The starting design is a nanobody (VHH) set against mouse protein N-lysine methyltransferase METTL21D, which it meets with CDR2, CDR3 and one face of its framework. All structures and binding effects below are model predictions, and experiments might show something different.

Target sequence: AAAVEPEVEDPLWSFVRVLEKRDGTVLRLQQYGSGGVGCVVWDAAIVLSKYLETPGFSGDGAHALSRRSVLELGSGTGAVGLMAATLGADVIVTDLEELQDLLKMNIDMNKHLVTGSVQAKVLKWGEDIEDLMSPDYILMADCIYYEESLEPLLKTLKDLSGSETCIICCYEQRTMGKNPEIEKKYFELLQLDFDFEEIPLDKHDEEYRSEDIHIVYIRKKKPKPPS

Starting nanobody: EVQLVESGGGLVQPGGSLRLSCAASGFSISGYTLSWVRQAPGKGLEWIGEITSGGRTYYNPSLKSLVTISRDNSKNTLYLQMNSLRAEDTATYYCTAIPDGPGTLVEFPGYWGQGTTVTVSS

In silico complex, binder last:
């Protein structure tokens, strides 16, 4: 076959891609082409990263990430969490154990740009959460793709969220296969415990916006008063 | 039986232009994010840019003014247009294909071509 894999002795197929920040500096992100979907930067991660830089978000004080605690779910390469850390946030990027070396590498590569803090931790959706406090923000990019992950993800969101936690979810709306049903099911389940509001497209970064990519703010519903 | 085949490489003079092609077979590119990556002799891999299934492009800032990535899903082909070539653009150029879908997919191989060599020499 013409698509011949490298010989056994070759290094992993890997490369560094960049994401340009508004100030002209760049985030450098190691990717592994043979390592699975968590090892590449996806379009929703780019859109969310650029949204965090917008003056309406980053410069408004009310949404500024400086000195805020941030936890990213399904971090993959860590692009969004690293962007948040360069904007002053104290960030925990999370993913499965197999992604930890990649996350740590990307943290090391970009630590000269970090003005807050960033560290990597293992977090498997649906499992009990030890040693994690409710953050000010939870960030998610393209985490709603597989049906079997929905209930575990929602459990994790419920367990992590305090009454003041703001979840920012960015996802690409896909029309192929089972994606429409999965997206519908996600929001049906989400609304049982959470309120949510879509951010209008004209609030996205001007260069990194698309009709198919949505940013949604999600907050835990207030407990009903005892009667 | 999945194949990615790059073509269009060769010898070109500094200042010249070159268009590389990456033809896919055994799968449809319509659901894939496609990337160009290069490796100069003795150097590591360098990301050139990518084009998503929806047609959005992202480029290495150092190369943005010199390259254009496009795709033609009806021909199952990815393209890289390079202009104003310099000696440092001498490299083997590879295309990659990754399904346009994130998450924890267990069997998600990256597909890579064998590469096509571009030599920029006066």
């Amino acid at each position: 076959a013409a698509a011949v894999e490298p010989e056994v002795e070759d290094p992993l197929w890997s490369f560094v891609r960049v994401l340009e920040k508004r100030d002209g500096t760049v985030l450098r992100l190691q990717q592994y082409g043979s390592g699975g979907v968590g090892c590449v930067v996806w379009d929703a991660a780019i859109v969310l990263s650029k949204y965090l830089e917008t003056p309406g978000f980053s410069g408004d004080g009310a949404h500024a990430l400086s000195r805020r605690s941030v936890l990213e779910l399904g971090s993959g390469t860590g692009a969004v969490g690293l962007m948040a850390a360069t904007l002053g946030a104290d960030v925990i990027v999370t993913d499965l154990e197999e992604l930890q070396d990649l996350l740590k590498m990307n943290i090391d590569m970009n630590k000269h740009l970090v003005t807050g803090s960033v560290q990597a931790k293992v977090l498997k959706w649906g499992e009990d959460i030890e040693d994690l406090m409710s953050p000010d923000y939870i960030l998610m990019a393209d985490c709603i793709y597989y049906e079997e992950s929905l209930e575990p993800l929602l459990k994790t969101l419920k367990d992590l969220s305090g009454s003041e936690t703001c979840i920012i979810c960015c996802y690409e709306q896909r029309t192929m296969g089972k994606n429409p049903e999965i997206e519908k099911k996600y929001f049906e389940l989400l609304q049982l415990d959470f309120d949510f509001e879509e951010i209008p497209l004209d609030k996205h970064d001007e260069e990194y916006r698309s009709e198919d990519i949505h940013i949604v703010y999600i907050r835990k519903k207030k407990p009903k008063p005892p009667s | 039986e999945v194949q990615l085949v790059e073509s269009g490489g060769g010898l070109v003079q500094p200042g010249g232009s070159l268009r590389l092609s990456c033809a896919a077979s055994g799968f449809s590119i319509s659901g894939y994010t496609l990337s160009w990556v290069r490796q100069a002799p003795g150097k590591g891999l360098e990301w050139i840019g990518e084009i998503t299934s929806g047609g959005r492009t992202y480029y290495n800032p150092s190369l943005k003014s010199l390259v254009t990535i496009s795709r033609d899903n009806s021909k199952n082909t990815l393209y890289l247009q390079m202009n104003s070539l310099r000696a440092e653009d001498t490299a083997t150029y590879y295309c990659t294909a990754i399904p346009d879908g994130p998450g924890t997919l267990v069997e998600f191989p990256g597909y890579w071509g064998q590469g096509t060599t571009v030599t920029v020499s006066s």

Numbering runs sequentially along each chain and follows no antibody scheme. The binder's framework residues Val37, Leu45, Trp47 and Trp112 gather around target Phe15. In CDR2, Glu50 forms a salt bridge with target Arg17, while Arg56 and Tyr58 both engage target Asp43. CDR3 lays Ile98 against target Val40 and Trp42, and Pro102 against target Trp42, Asp142 and Tyr145. Each round mutates the best design so far, called the parent.

Round 1 combines Pro102Gly and Phe108Arg, and is predicted to be neutral. Glycine gives up the proline ring's packing, and its backbone hydrogen bond goes to target Asn179 instead of Tyr146. Arg108 loses the phenylalanine's contact with target Gly36. The pose shifts, and new framework contacts with target Pro11 and Val26 may offset these losses.

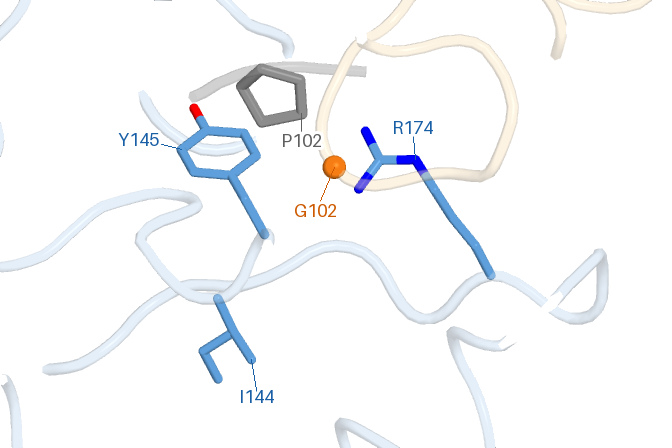
Pro102Gly near target Ile144, Tyr145 and Arg174, with the old binder overlaid on the new pose, the old side chain gray, the new residue orange and the target blue. Here and below, any dashes link polar atoms that lie close in one sampled model; only those that persist from model to model count as bonds in the text.

In round 2, Thr104Val is also predicted to be neutral. The threonine only grazes target Val37 and Tyr146, whereas the valine's backbone hydrogen bonds to target Tyr145 and Tyr146. The added bonds bring no clear advantage, and the parent stays.

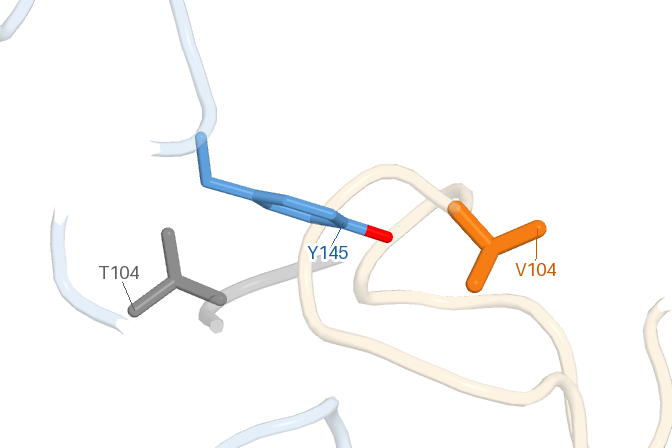
Thr104Val beside target Tyr145, with the old binder overlaid on the new pose.

Round 3, Thr52Lys with Pro102Val, is level with the parent by the score. Lys52 reaches further than threonine, resting on target Asp43 and hydrogen bonding to the backbone of target Val41, but it nears the like charge of target Arg17. Val102 lies along target Ile144, Tyr145 and Tyr146. In the shifted pose, binder Arg56 loses its salt bridge to target Asp43, so gains and losses may cancel.

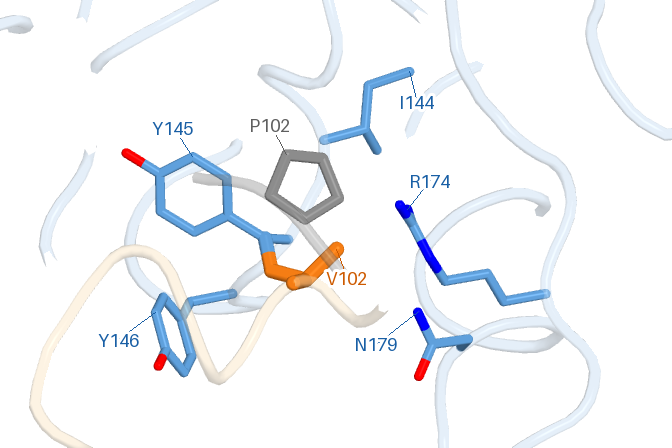
Pro102Val among target Ile144, Tyr145, Tyr146, Arg174 and Asn179, with the binders overlaid.

Pro99Asn and Gly110Gln, in round 4, are predicted to be deleterious. In the parent, Pro99 brushes target Trp42 and Gly110 makes a main-chain hydrogen bond with target Gly33. The mutant cannot be placed reliably. Proline and glycine both have unusual backbone preferences, so replacing them may disturb the shape of CDR3.

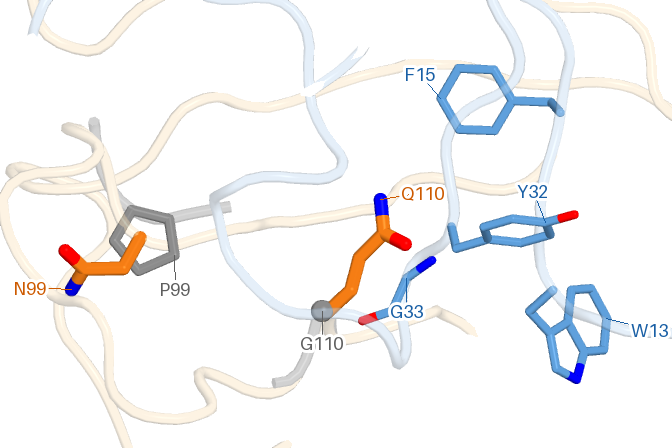
Gly110Gln and Pro99Asn, shown with target Trp13, Phe15, Tyr32 and Gly33.

Round 5 tries Thr104Leu, which is computed to be neutral. The pose moves, and the leucine's backbone gains a hydrogen bond to target Tyr146 as binder Pro102 loses its own. Like valine, leucine offers no evident advantage over the lightly engaged threonine.

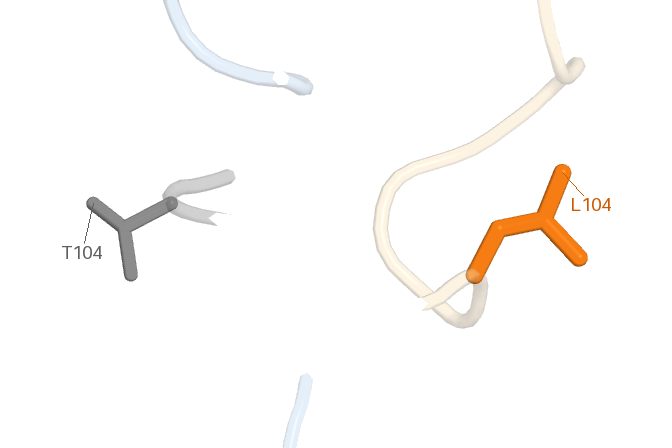
Thr104Leu with the binders overlaid and no target residue near enough to draw.

Round 6 pairs Asp100Arg with Pro102Met and is probably inferior by the score. Asp100 sits near the like charge of target Glu172 and makes a backbone hydrogen bond to target Arg174. Arginine could relieve the first repulsion only to create another with Arg174, while methionine removes the proline's rigidity. The mutant's placement is too uncertain to check either idea.

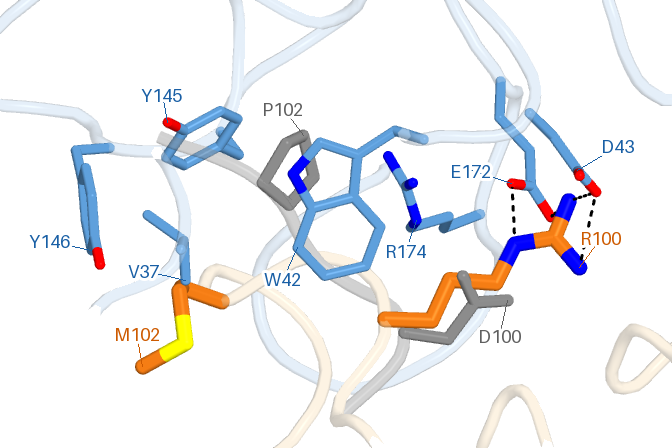
Asp100Arg and Pro102Met, with target residues including Trp42, Tyr145, Glu172 and Arg174.

In round 7, Ile98Glu and Leu105Phe are computed to be unfavorable. The parent's Ile98 rests on target Val40 and Trp42, and its Leu105 on target Val37. No dependable pose emerges for the mutant. A charge on that hydrophobic patch is a plausible cause, though the bulkier phenylalanine could also contribute.

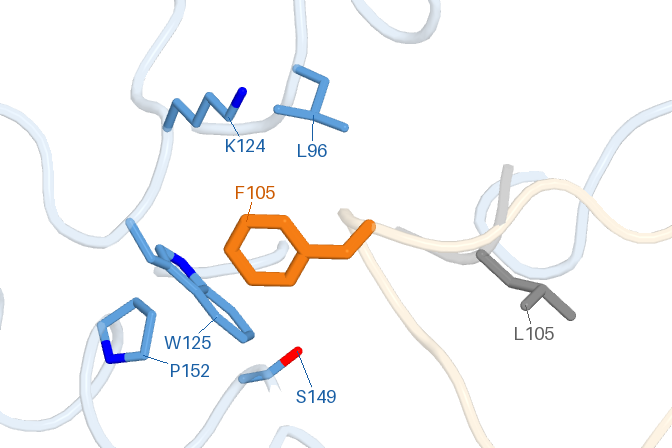
Leu105Phe with the binders overlaid, shown with target Leu96, Lys124, Trp125, Ser149 and Pro152.

Round 8 brings Val106Tyr and Phe108Leu, which together are predicted to be beneficial. Val106 has no lasting contact, but the longer tyrosine reaches target Tyr146. Leu108 gives up the contact with target Gly36, and binder Pro102 loses its hydrogen bond to Tyr146. The new aromatic packing may outweigh these losses, although the two mutations are not tested apart. This design becomes the parent.

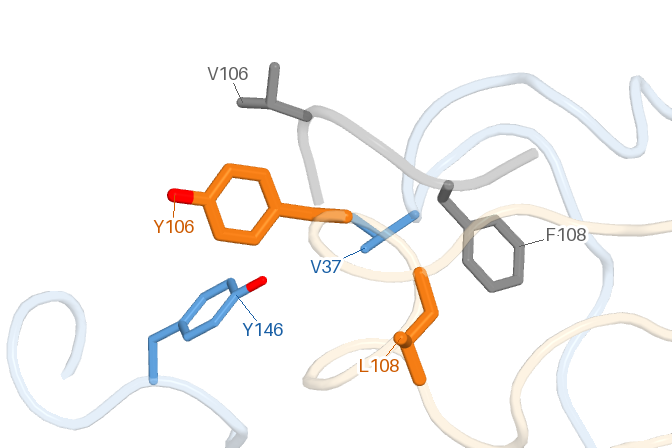
Phe108Leu and Val106Tyr near target Val37 and Tyr146, with the binders overlaid.

Gly101Leu, in round 9, is inferior to the new parent by the score. Glycine just skims target Trp42 and Arg174, while leucine presses against target Arg174 and Met176. The pose shifts, and binder Arg56 loses its salt bridges to target Asp43 and Glu172 and its hydrogen bond to target Ser210. Local packing seems to come at the expense of CDR2.

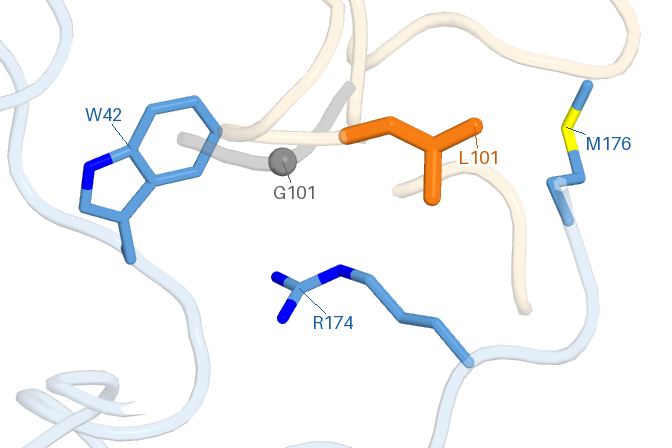
Gly101Leu beside target Trp42, Arg174 and Met176.

Round 10 makes the single mutation Tyr106Glu, computed to be favorable. Glutamate lies against target Tyr146 just as tyrosine does, so that contact does not require an aromatic ring. The contacts do not explain the gain. The parent now carries Glu106 and Leu108.

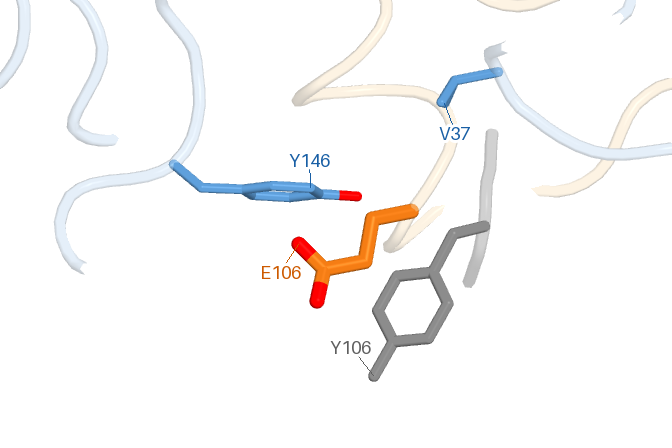
Tyr106Glu next to target Val37 and Tyr146.

In round 11, Gly110Ser is predicted to be neutral. Gly110 has no persistent contact in this parent, whereas serine touches target Trp13 and hydrogen bonds to the backbone of target Gly33. Meanwhile binder Leu45 leaves target Phe15, and Arg56 loses its bonds to target Asp43 and Ser210, perhaps evening the balance.

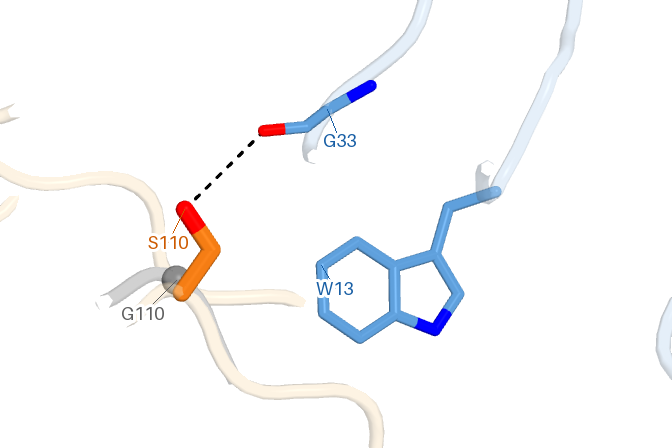
Gly110Ser with target Trp13 and Gly33.

Round 12 joins Thr52Arg to Pro102Phe and comes out about equal to the parent by the score. Where threonine hardly reaches target Asp43, arginine forms a salt bridge with it and bonds to the backbone of target Val41, though it lies near target Arg17. Phe102 keeps the proline's partners and adds target Arg174. The pose shifts, with the same losses at binder Leu45 and Arg56 as in round 11, which may cancel the gains. Neither mutation is carried forward from this round.

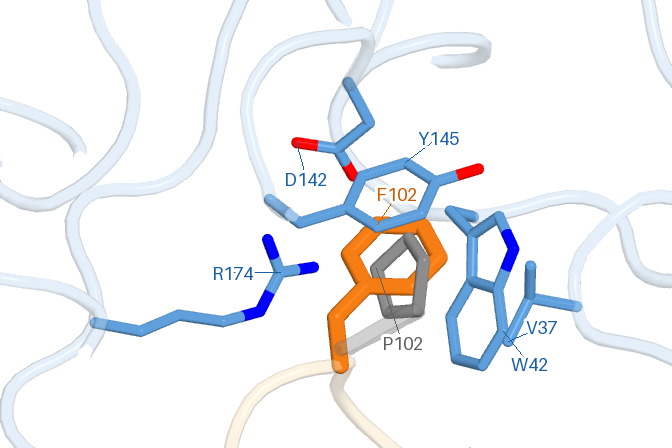
Pro102Phe among target Val37, Trp42, Asp142, Tyr145 and Arg174.

Pro99Glu with Glu106Tyr, in round 13, is computed to be probably unfavorable. Position 99 stays at the edge of target Trp42, while Tyr106 leaves target Tyr146 and only brushes target Gly36. In the altered pose, binder Pro102 comes off target Trp42, and Leu105 off target Gly36 and Val37. Losing Pro99 may loosen the loop, but its effect is not isolated.

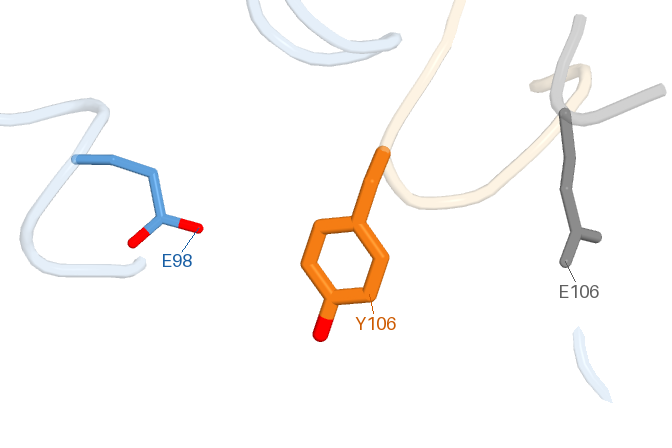
Glu106Tyr with target Glu98, the old binder overlaid on the new pose.

Round 14 introduces Gly101Phe and Gly103Glu, a pair predicted to be deleterious. Both glycines make only glancing contact. Phe101 now leans on target Trp42, Tyr145 and Arg174, and the Glu103 backbone bonds to Tyr145. Yet the binder shifts, its Leu45 leaves target Phe15, and its Arg56 loses the bonds to target Asp43 and Ser210. The loop may be unable to fit this bulk without moving the rest of the interface.

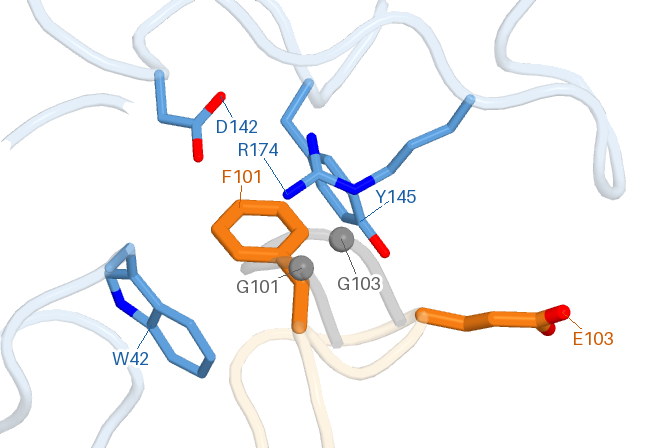
Gly101Phe and Gly103Glu near target Trp42, Asp142, Tyr145 and Arg174.

In round 15, Gly103Leu alone is computed to be unfavorable. The glycine lies at the fringe of target Tyr145. Leucine finds target Met176, but binder Pro102 loses target Trp42 and Asp142, and Leu105 loses target Gly36. This suggests that the glycine helps its neighbors settle into place.

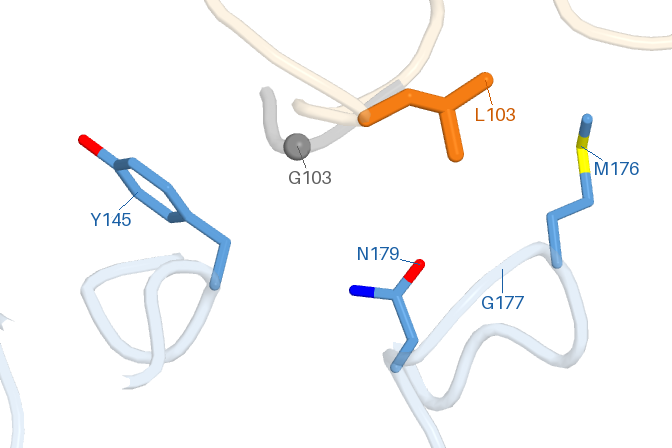
Gly103Leu with target Tyr145, Met176, Gly177 and Asn179.

Round 16, Gly101Lys plus Glu106Ser, is inferior by the score. Lysine, like glycine, makes only faint contact, and serine stays on target Tyr146 while adding a backbone hydrogen bond. The pose moves, taking binder Tyr58 off target Asp43 and Pro102 off target Val37. Aliphatic, aromatic and charged replacements of Gly101 have all appeared in poorer designs, which points to a need for glycine's small size or flexibility.

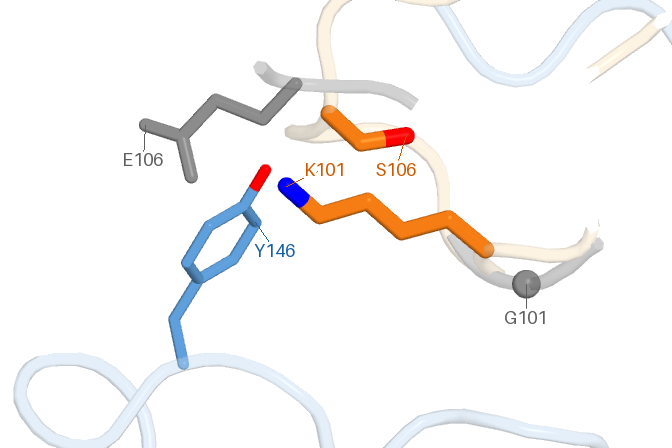
Glu106Ser and Gly101Lys near target Tyr146, with the binders overlaid.

Round 17 combines Thr52Arg and Glu106Tyr, and is predicted to be strongly beneficial. In place of threonine's slight contact, Arg52 lies against target Trp42 and Asp43, forms a salt bridge with Asp43 and hydrogen bonds to the backbone of target Val41. These interactions apparently outweigh the nearby positive charge of target Arg17. Tyr106 leaves target Tyr146 and merely grazes target Gly36. As the pose shifts, binder Gln39 and Trp112 gain target Pro6 and Val8 respectively, Leu45 leaves target Phe15, and Asp100 moves clear of target Glu172.

Both mutations are kept. The result differs from the round 8 design only by Thr52Arg, so arginine accounts for the gain over that design. Its neutral showing in round 12, alongside Phe102 and Glu106, suggests that the benefit depends on the CDR3 that accompanies it.

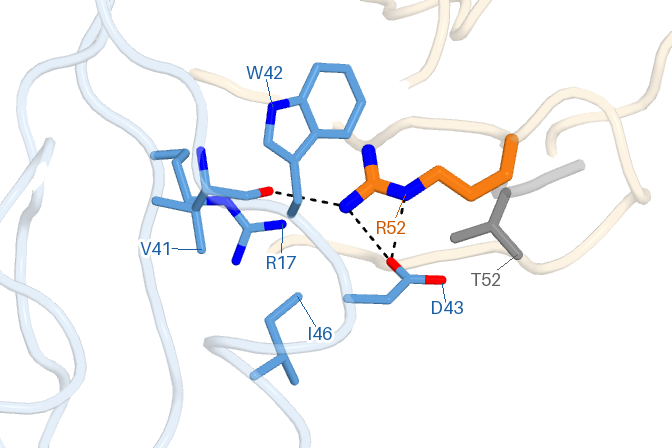
Thr52Arg among target Arg17, Val41, Trp42, Asp43 and Ile46.

The best design is the one from round 17, carrying Thr52Arg, Val106Tyr and Phe108Leu relative to the start. It is far superior to the starting nanobody by the score, and its interface is predicted with confidence.

Final nanobody: EVQLVESGGGLVQPGGSLRLSCAASGFSISGYTLSWVRQAPGKGLEWIGEIRSGGRTYYNPSLKSLVTISRDNSKNTLYLQMNSLRAEDTATYYCTAIPDGPGTLYELPGYWGQGTTVTVSS

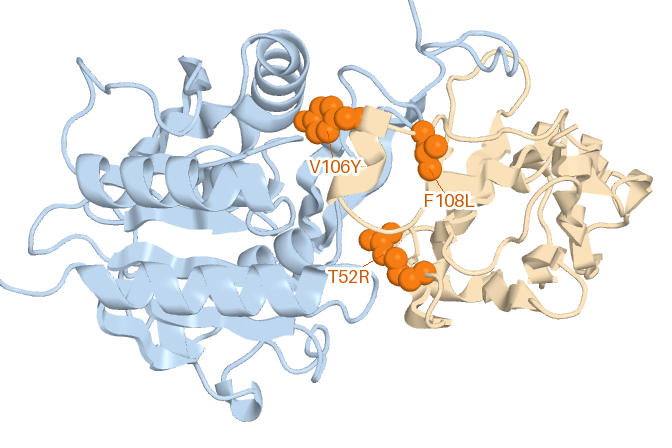
The whole final complex, with the target pale blue, the binder pale orange and the side chains that differ from the start as orange spheres.

Against this target, the predictions favor a polar CDR2 centered on target Asp43. Arginine at binder position 52 is the best-supported gain, being long enough to reach both that carboxylate and the backbone of target Val41. Binder Arg56 and Tyr58 share the same aspartate, and Glu50 pairs with target Arg17. In the framework, hydrophobic Val37, Trp47 and Trp112 cover target Phe15. The case for these unmutated residues rests on their modelled contacts alone.

In CDR3, the predictions favor keeping glycine at 101 and 103, on either side of a Pro102 that rests on target Asp142 and Tyr145. No design that replaces this proline improves on its parent. Tyrosine and glutamate both serve at 106 alongside Leu108, while valine or leucine at 104 and serine at 110 add nothing clear. Paired mutations give more tentative reasons to avoid a charge at 98, more bulk at 105, a charge reversal at 100, glutamine at 110 and the loss of Pro99. Above all, the predictions disfavor large side chains in place of the two loop glycines, where new local contacts come with losses elsewhere in the interface.